The target was a Toprim domain-containing protein from Nitrososphaerota.

Target sequence (residues written without a prefix): MKEIVRYLNESCDEGAVILVEGVSDRKALLERGVKGKIITLHEFLRNFKTDIKGLKLITLLDLDREGENILRRIEEKYSTLLRLDNSARMRLRMTQRYKRGLRTIHQIFMPP

Starting antibody Fv (heavy chain H:, light chain L:, each numbered sequentially): VH: EVQLQQSGPELVQPGASVKISCKTSGYNANFLKMHWVKQSHGKSLEWIGGINMEKGKASYKQSFKDKATLTVDKSSSTAYMELNSLTSEDSAVYYCATNYFLYWGQGTLVTVSA VL: DILLTQSPAILSVSPGERVSFSCRASQSVFGNLHWFQQRINGSPRLLIEYVSKLLSGIPSRFSGSGSGTDFTLTINSVESEDIADYYCQQSISRPYTFGSGTKLEIK

Modelled complex:
Amino acid sequence: MKEIVRYLNESCDEGAVILVEGVSDRKALLERGVKGKIITLHEFLRNFKTDIKGLKLITLLDLDREGENILRRIEEKYSTLLRLDNSARMRLRMTQRYKRGLRTIHQIFMPP
Amino acid sequence: EVQLQQSGPELVQPGASVKISCKTSGYNANFLKMHWVKQSHGKSLEWIGGINMEKGKASYKQSFKDKATLTVDKSSSTAYMELNSLTSEDSAVYYCATNYFLYWGQGTLVTVSA
Amino acid sequence: DILLTQSPAILSVSPGERVSFSCRASQSVFGNLHWFQQRINGSPRLLIEYVSKLLSGIPSRFSGSGSGTDFTLTINSVESEDIADYYCQQSISRPYTFGSGTKLEIK
Repeated sequence: MKEIVRYLNESCDEGAVILVEGVSDRKALLERGVKGKIITLHEFLRNFKTDIKGLKLITLLDLDREGENILRRIEEKYSTLLRLDNSARMRLRMTQRYKRGLRTIHQIFMPP
Repeated sequence: EVQLQQSGPELVQPGASVKISCKTSGYNANFLKMHWVKQSHGKSLEWIGGINMEKGKASYKQSFKDKATLTVDKSSSTAYMELNSLTSEDSAVYYCATNYFLYWGQGTLVTVSA
Repeated sequence: DILLTQSPAILSVSPGERVSFSCRASQSVFGNLHWFQQRINGSPRLLIEYVSKLLSGIPSRFSGSGSGTDFTLTINSVESEDIADYYCQQSISRPYTFGSGTKLEIK
């Protein structure tokens, strides 16, 4: 978990933005020490601007079926406009909370 | 399209300093970082560090913290790298590159000879 | 620091042949593995990011694969313009590191 938070912070220092599904996910990330810019899916879909071309978007969507479907839709629509990075999401599968069956970003990042 | 133009080659004596420039054009808000990379004698590439072009905050590979100083002039869209206390081990081609190493300058040859 | 080891150091092939470049990381990079081409007297050029995503303008004969610590760049039918050095690069953690390089020669 410490290494994932470091990656998120280093990536946002490079100009990346983190995408989560909802406000509870954003709150959990902030409480866990993430310091970069975090936007919700609702904010992303309502406020998309052409000036984000080439932006690195870190997709921290829930690791359940719904989150996977949302990720596929985002990849289909934005993969040529944005630099989509789902590596952190994939890395969450190595965490103890994921191994215990937790699938939402809020649950995985919730402080002990 | 982003284009990076570096300053010309440098021939310098040991112990001197050199300042290499990297002027950007076409840069946009999504490419806020400038990285510097060393390449000795056509060998592998070594990341030196990077600087935020808007805020001027730099980060360095540990081995270069006392060797390199990164700065930026935002008004001219120009990044700079100063290398101090030059030795023959500093002879290399030095590149600037945008974040994600997507766009690269043409390189600046630095030759340190007594 | 994450060491990237490329093998072989030199590949010598005929035009039209399929060639593969190997990159091995000293620890998992979780798909943060990218490939660069550098022609003689040229600057590095990003070919592939995130293992397999081909950049716009890069010929479709180039492809990438792999996971964990083992990655491969493939040219399915080598052309003379492909004469270059090829480097892998990881971005999972600072300091960012490049591989040792593989030189492609055409017979």

All structures and binding outcomes here were predicted by modeling, and none was measured.

The first candidate carried L:I92L in CDR-L3, where the isoleucine packed against the target's helical residues Y7 and R91. Predicted affinity was about unchanged, and the starting design remained the running best. Leucine kept the contact with Y7 but not with R91, suggesting that this position had some latitude in the shape of its hydrophobic side chain.

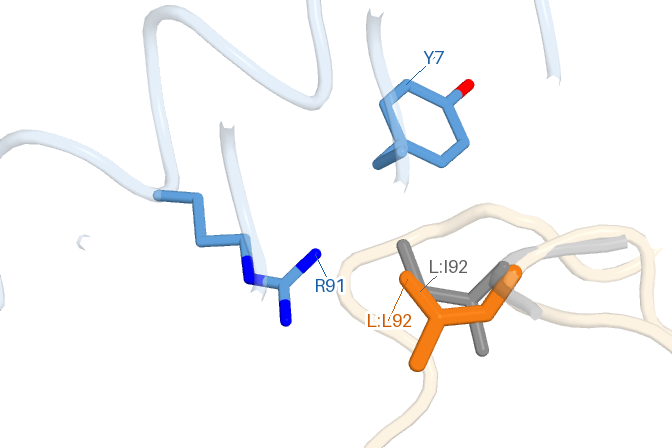
L:I92L near target Y7 and R91, with the old side chain in gray, the new one in orange and target residues in blue. Only one of the repeated predictions is pictured each time, with dashes for its possible hydrogen bonds; the text goes by what most predictions agree on, which may be fewer bonds.

H:Y100R replaced a CDR-H3 tyrosine that lay against the strand residues K56 and R83. Predicted affinity decreased sharply. Arginine still packed on R83 and formed a hydrogen bond to the G54 backbone, but it lost K56, and H:N30 lost its bond to the K53 backbone. The mutation put a positive charge close to R83, so repulsion probably added to the cost of removing the ring.

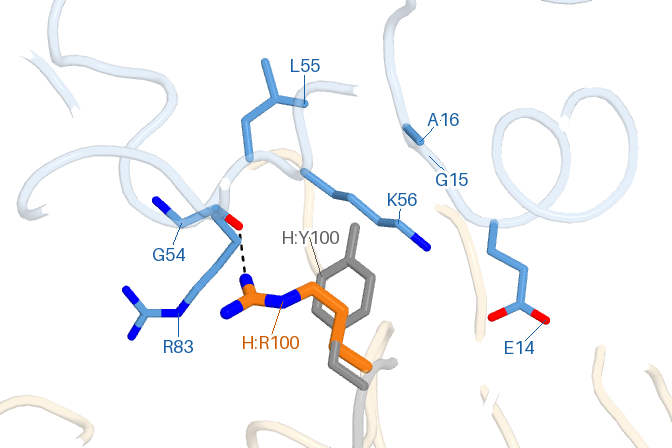
H:Y100R with target E14, G15, A16, G54, L55, K56 and R83.

H:Y100N exchanged the same tyrosine, with its K56 and R83 contacts, for a small neutral amide. This was predicted to be damaging. Asparagine packed only on R83. Since no charge was introduced, the likely cost was the loss of a broad ring that could cover the long aliphatic stems of both basic residues.

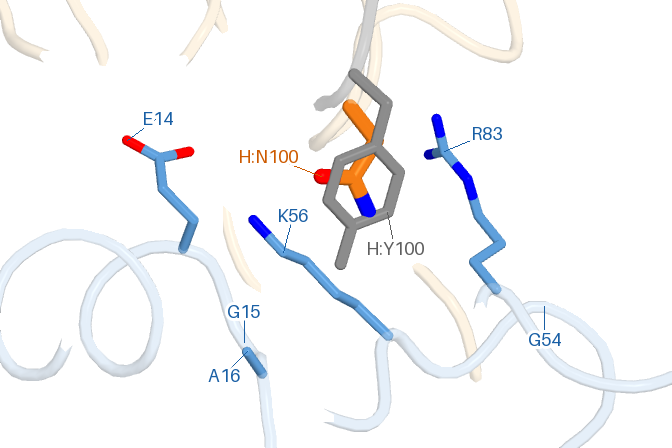
H:Y100N with target E14, G15, A16, G54, K56 and R83.

In CDR-L1, L:F30D removed a phenylalanine that rested on R91. Predicted affinity fell steeply, and the aspartate could not be placed with confidence. An acid might seem a natural partner for arginine, but the result suggested that this site depended more on a large, flat packing surface than on opposite charge.

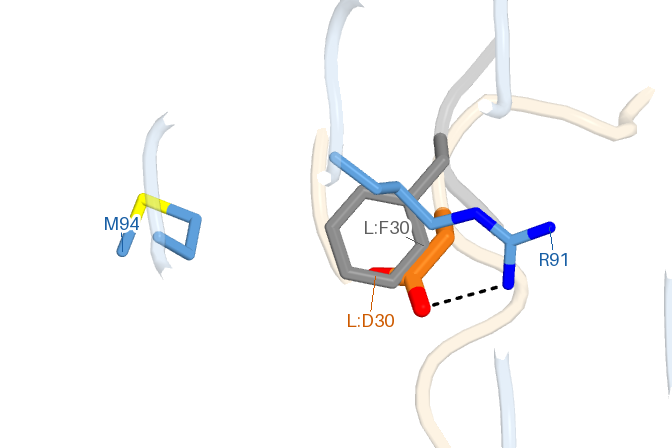
L:F30D beside target R91 and M94.

H:N30S shortened a CDR-H1 asparagine that hydrogen-bonded to the backbone of I52 and K53 and packed on G54 and L55. The mutation was predicted to be tolerated, without a gain, and was not kept. Serine made no persistent target contact, and the bond from L:Y50 to K56 also disappeared. These interactions apparently contributed little, perhaps because water could satisfy the same polar groups.

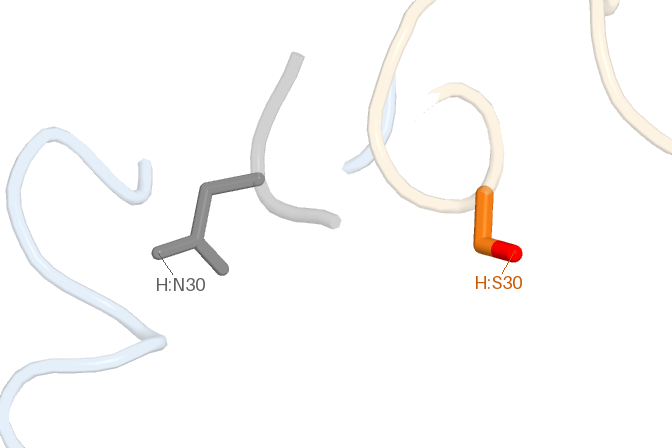
H:N30S, with the old binder laid onto the new pose and no target residue close enough to be drawn.

H:L102G stripped the side chain from a CDR-H3 leucine that only grazed R83. Predicted affinity stayed about level, leaving the running best unchanged. Glycine had no stable contact with the target, but there had probably been little to lose.

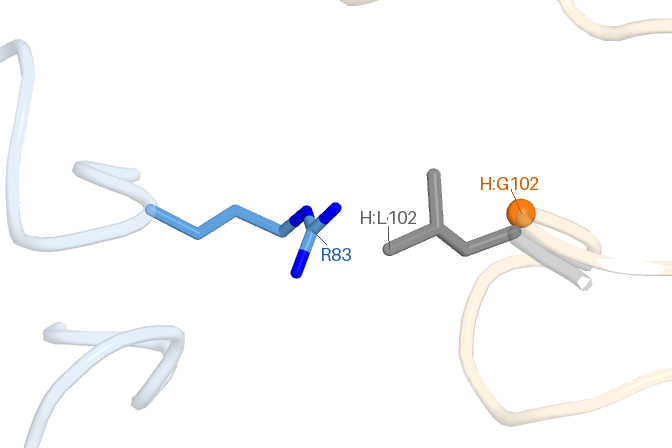
H:L102G near target R83.

L:F30Q put a flexible amide in place of the ring lying on R91. The mutation was predicted to be strongly damaging. Glutamine both packed on R91 and hydrogen-bonded to it, yet L:I92 lost its R91 contact, L:R94 its backbone bond to E10, and H:N30 its bond to the K53 backbone. A new hydrogen bond evidently did not replace the ring, which may also have helped seat the surrounding loops.

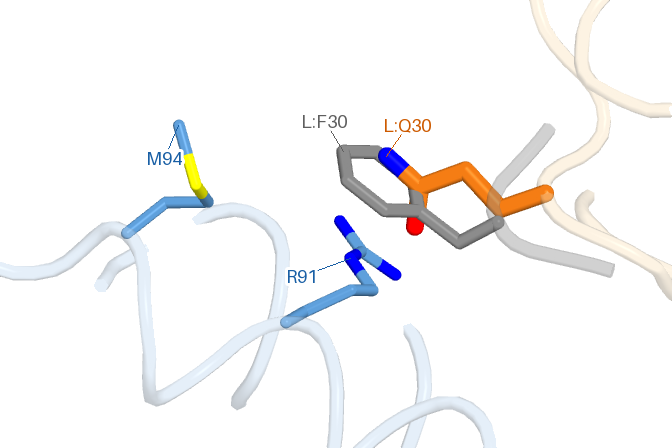
L:F30Q beside target R91 and M94.

L:F30Y added a hydroxyl to that same R91-facing phenylalanine. This was predicted to be tolerated, with no advantage over the starting design, which stayed the running best. Tyrosine packed on R91 as phenylalanine had. Set beside aspartate and glutamine, it pointed to the aromatic ring as the important feature, plausibly through stacking or cation–π interaction with the arginine.

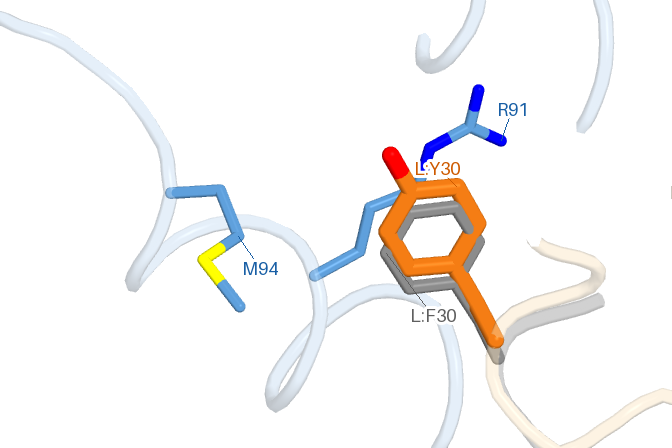
L:F30Y beside target R91 and M94.

L:S91T added a methyl group to a CDR-L3 serine that had only marginal contact with Y7. Predicted affinity increased, and this candidate became the running best. Threonine itself still hardly reached Y7, and the differences lay elsewhere. L:F30 gained packing on S87 and M90, and H:N52 gained a hydrogen bond to the D13 backbone. Meanwhile, H:H35 lost its bond to E14, H:N30 its bond to the K53 backbone, and L:N32 its packing on Y7. The benefit was probably indirect, arising from a shift in how the antibody sat on the helices.

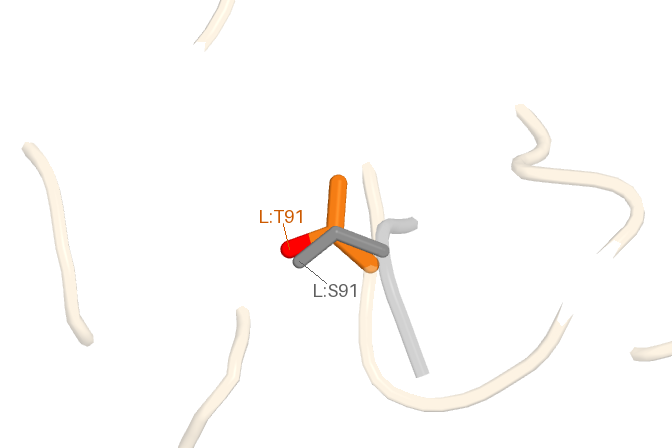
L:S91T, with no target residue close enough to be drawn.

On this new background, H:Y100A cut the tyrosine covering K56 and R83 down to a methyl group. Predicted affinity decreased relative to the running best. The alanine's backbone hydrogen-bonded to R83, and the H:H35–E14 bond, L:Y50–K56 bond and L:N32 packing on Y7 returned. However, the new contacts of L:F30 and H:N52 vanished. Added polar bonds again seemed a poor trade for aromatic packing.

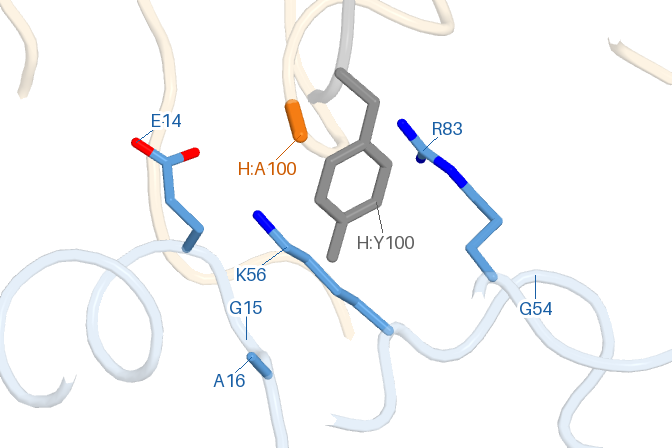
H:Y100A with target E14, G15, A16, G54, K56 and R83.

L:K53P altered a CDR-L2 lysine that hydrogen-bonded to the backbone of S79 and L82. The mutation was predicted to be damaging. Proline made no lasting target contact. It had no donor to offer the backbone carbonyls, which likely explained the loss, although its rigidity may also have disturbed the loop.

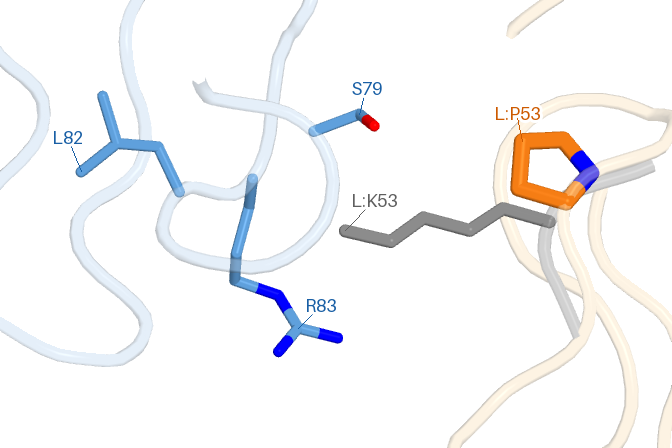
L:K53P near target S79, L82 and R83.

L:N32G removed a CDR-L1 amide that hydrogen-bonded to Y7 and S87 and packed on S87. A large decrease in predicted affinity followed. Glycine held no steady contact, L:F30 lost S87, and H:N52 lost its bond to D13, although H:H35 regained E14. The asparagine probably served as an anchor by bridging two helical segments of the target, and glycine may also have loosened the loop carrying L:F30.

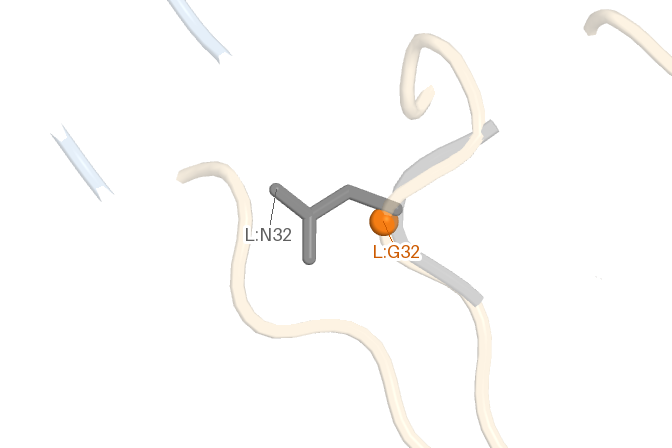
L:N32G, with the old binder laid onto the new pose and no target residue close enough to be drawn.

L:T91G took away the recently introduced threonine side chain, which only brushed Y7. This was predicted to be advantageous, and the glycine was carried into the new running best. Contact with Y7 remained marginal, and no changes elsewhere explained the gain. Because both the larger threonine and the smaller glycine were predicted to improve on serine, size alone could not account for the results. An effect on loop conformation was possible.

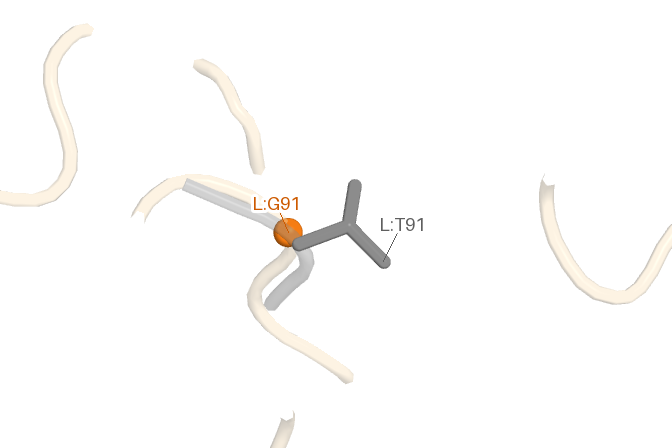
L:T91G, with no target residue close enough to be drawn.

H:Y100N was then tried with L:G91 in place, the tyrosine still lying across K56 and R83. Predicted affinity decreased, as it had on the starting background. Asparagine scarcely reached either residue. In addition, H:N99 lost its bond to the E14 backbone, and L:Y50 lost its packing on R83 and its bond to D85. The tyrosine thus appeared to support neighboring contacts as well as making its own.

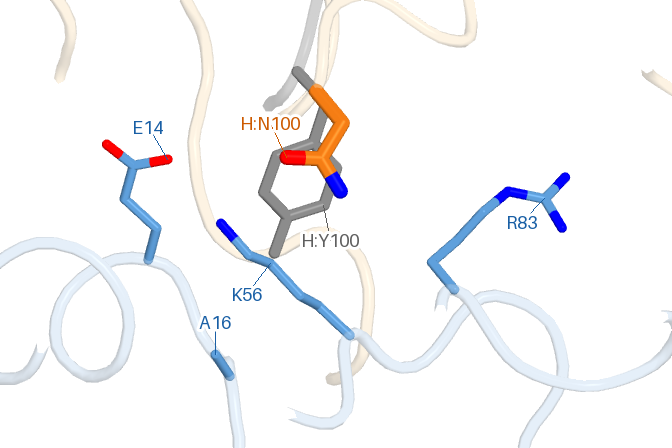
H:Y100N with target E14, A16, K56 and R83.

H:K33F replaced a CDR-H1 lysine that formed a salt bridge with D13 and packed on E14. Predicted affinity increased, making this candidate the running best. Phenylalanine gave up the salt bridge but kept the E14 packing, and L:Y96 now packed on E14 too. The ring may have enclosed the glutamate more snugly, while the lost ion pair may have been worth little once the cost of desolvating the lysine was paid.

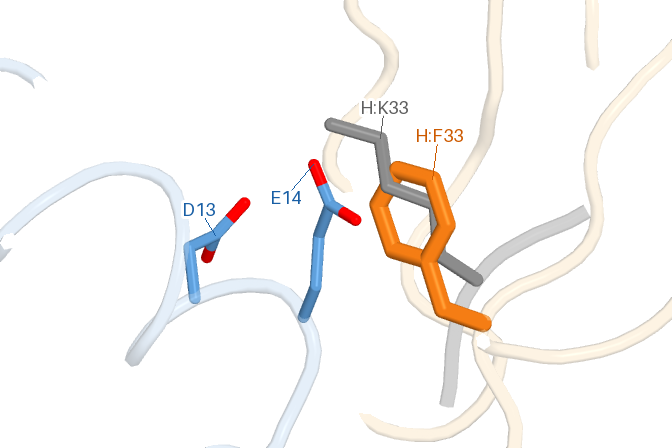
H:K33F beside target D13 and E14.

H:L102I changed the branching of the CDR-H3 leucine, which by now packed on R83. The mutation was predicted to be tolerated but brought no gain, so leucine stayed. Isoleucine made the same contact. Together with the earlier glycine result, this suggested an undemanding position at the edge of the interface.

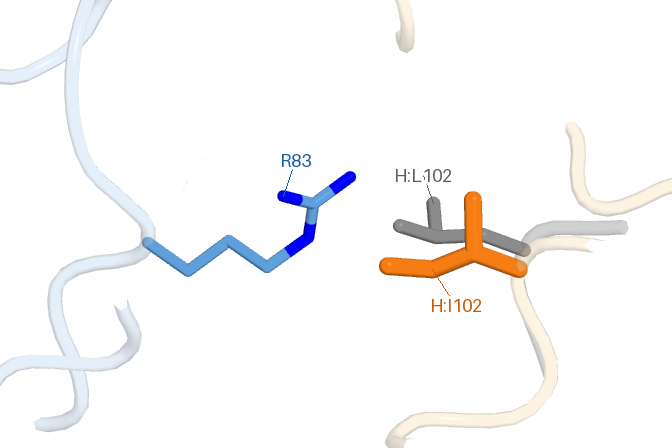
H:L102I near target R83.

The best design overall carried H:K33F/L:S91G, the glycine having been reached by way of threonine. Its predicted affinity was far higher than that of the starting design, and its interface was modeled with confidence.

Final sequence: VH: EVQLQQSGPELVQPGASVKISCKTSGYNANFLFMHWVKQSHGKSLEWIGGINMEKGKASYKQSFKDKATLTVDKSSSTAYMELNSLTSEDSAVYYCATNYFLYWGQGTLVTVSA VL: DILLTQSPAILSVSPGERVSFSCRASQSVFGNLHWFQQRINGSPRLLIEYVSKLLSGIPSRFSGSGSGTDFTLTINSVESEDIADYYCQQGISRPYTFGSGTKLEIK

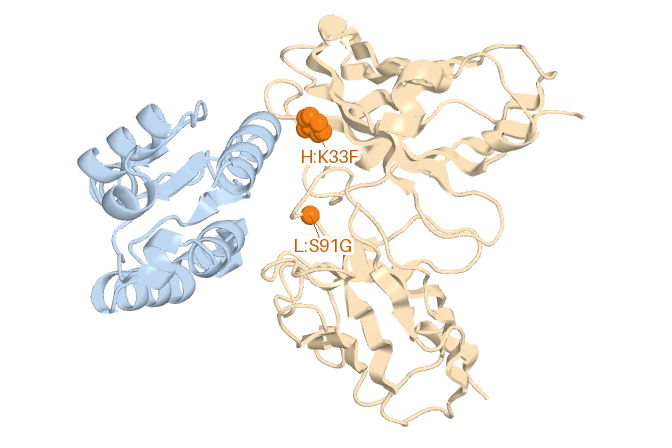
The whole final complex, with the target in pale blue, the binder in pale orange and side chains that differ from the start as orange spheres.

Taken together, the predictions favored aromatic rings against this target's long charged side chains. They called for tyrosine at H:100 across K56 and R83, and phenylalanine or tyrosine at L:30 on R91, where the final phenylalanine also reached S87, M90 and M94. At H:33, they preferred phenylalanine on E14 to a lysine paired with D13. The polar side chains worth keeping were L:N32, bridging Y7 and S87, and L:K53, bonding to the backbone of S79 and L82. Glycine did best at L:91, while H:30, H:102 and L:92 accepted the substitutions tried.

The final model also held salt bridges from the framework residue L:E49 to R83 and from L:R94 to E14. Hydrogen bonds from H:N52, H:N99 and L:Y96 engaged the D13–E14 patch, and L:Y50 packed on D85, but none of these positions was mutated. The predictions argued against trading the rings at H:100 or L:30 for small or polar residues, even with a hydrogen bond in return, against adding positive charge at H:100 beside R83, and against removing the donors at L:32 and L:53.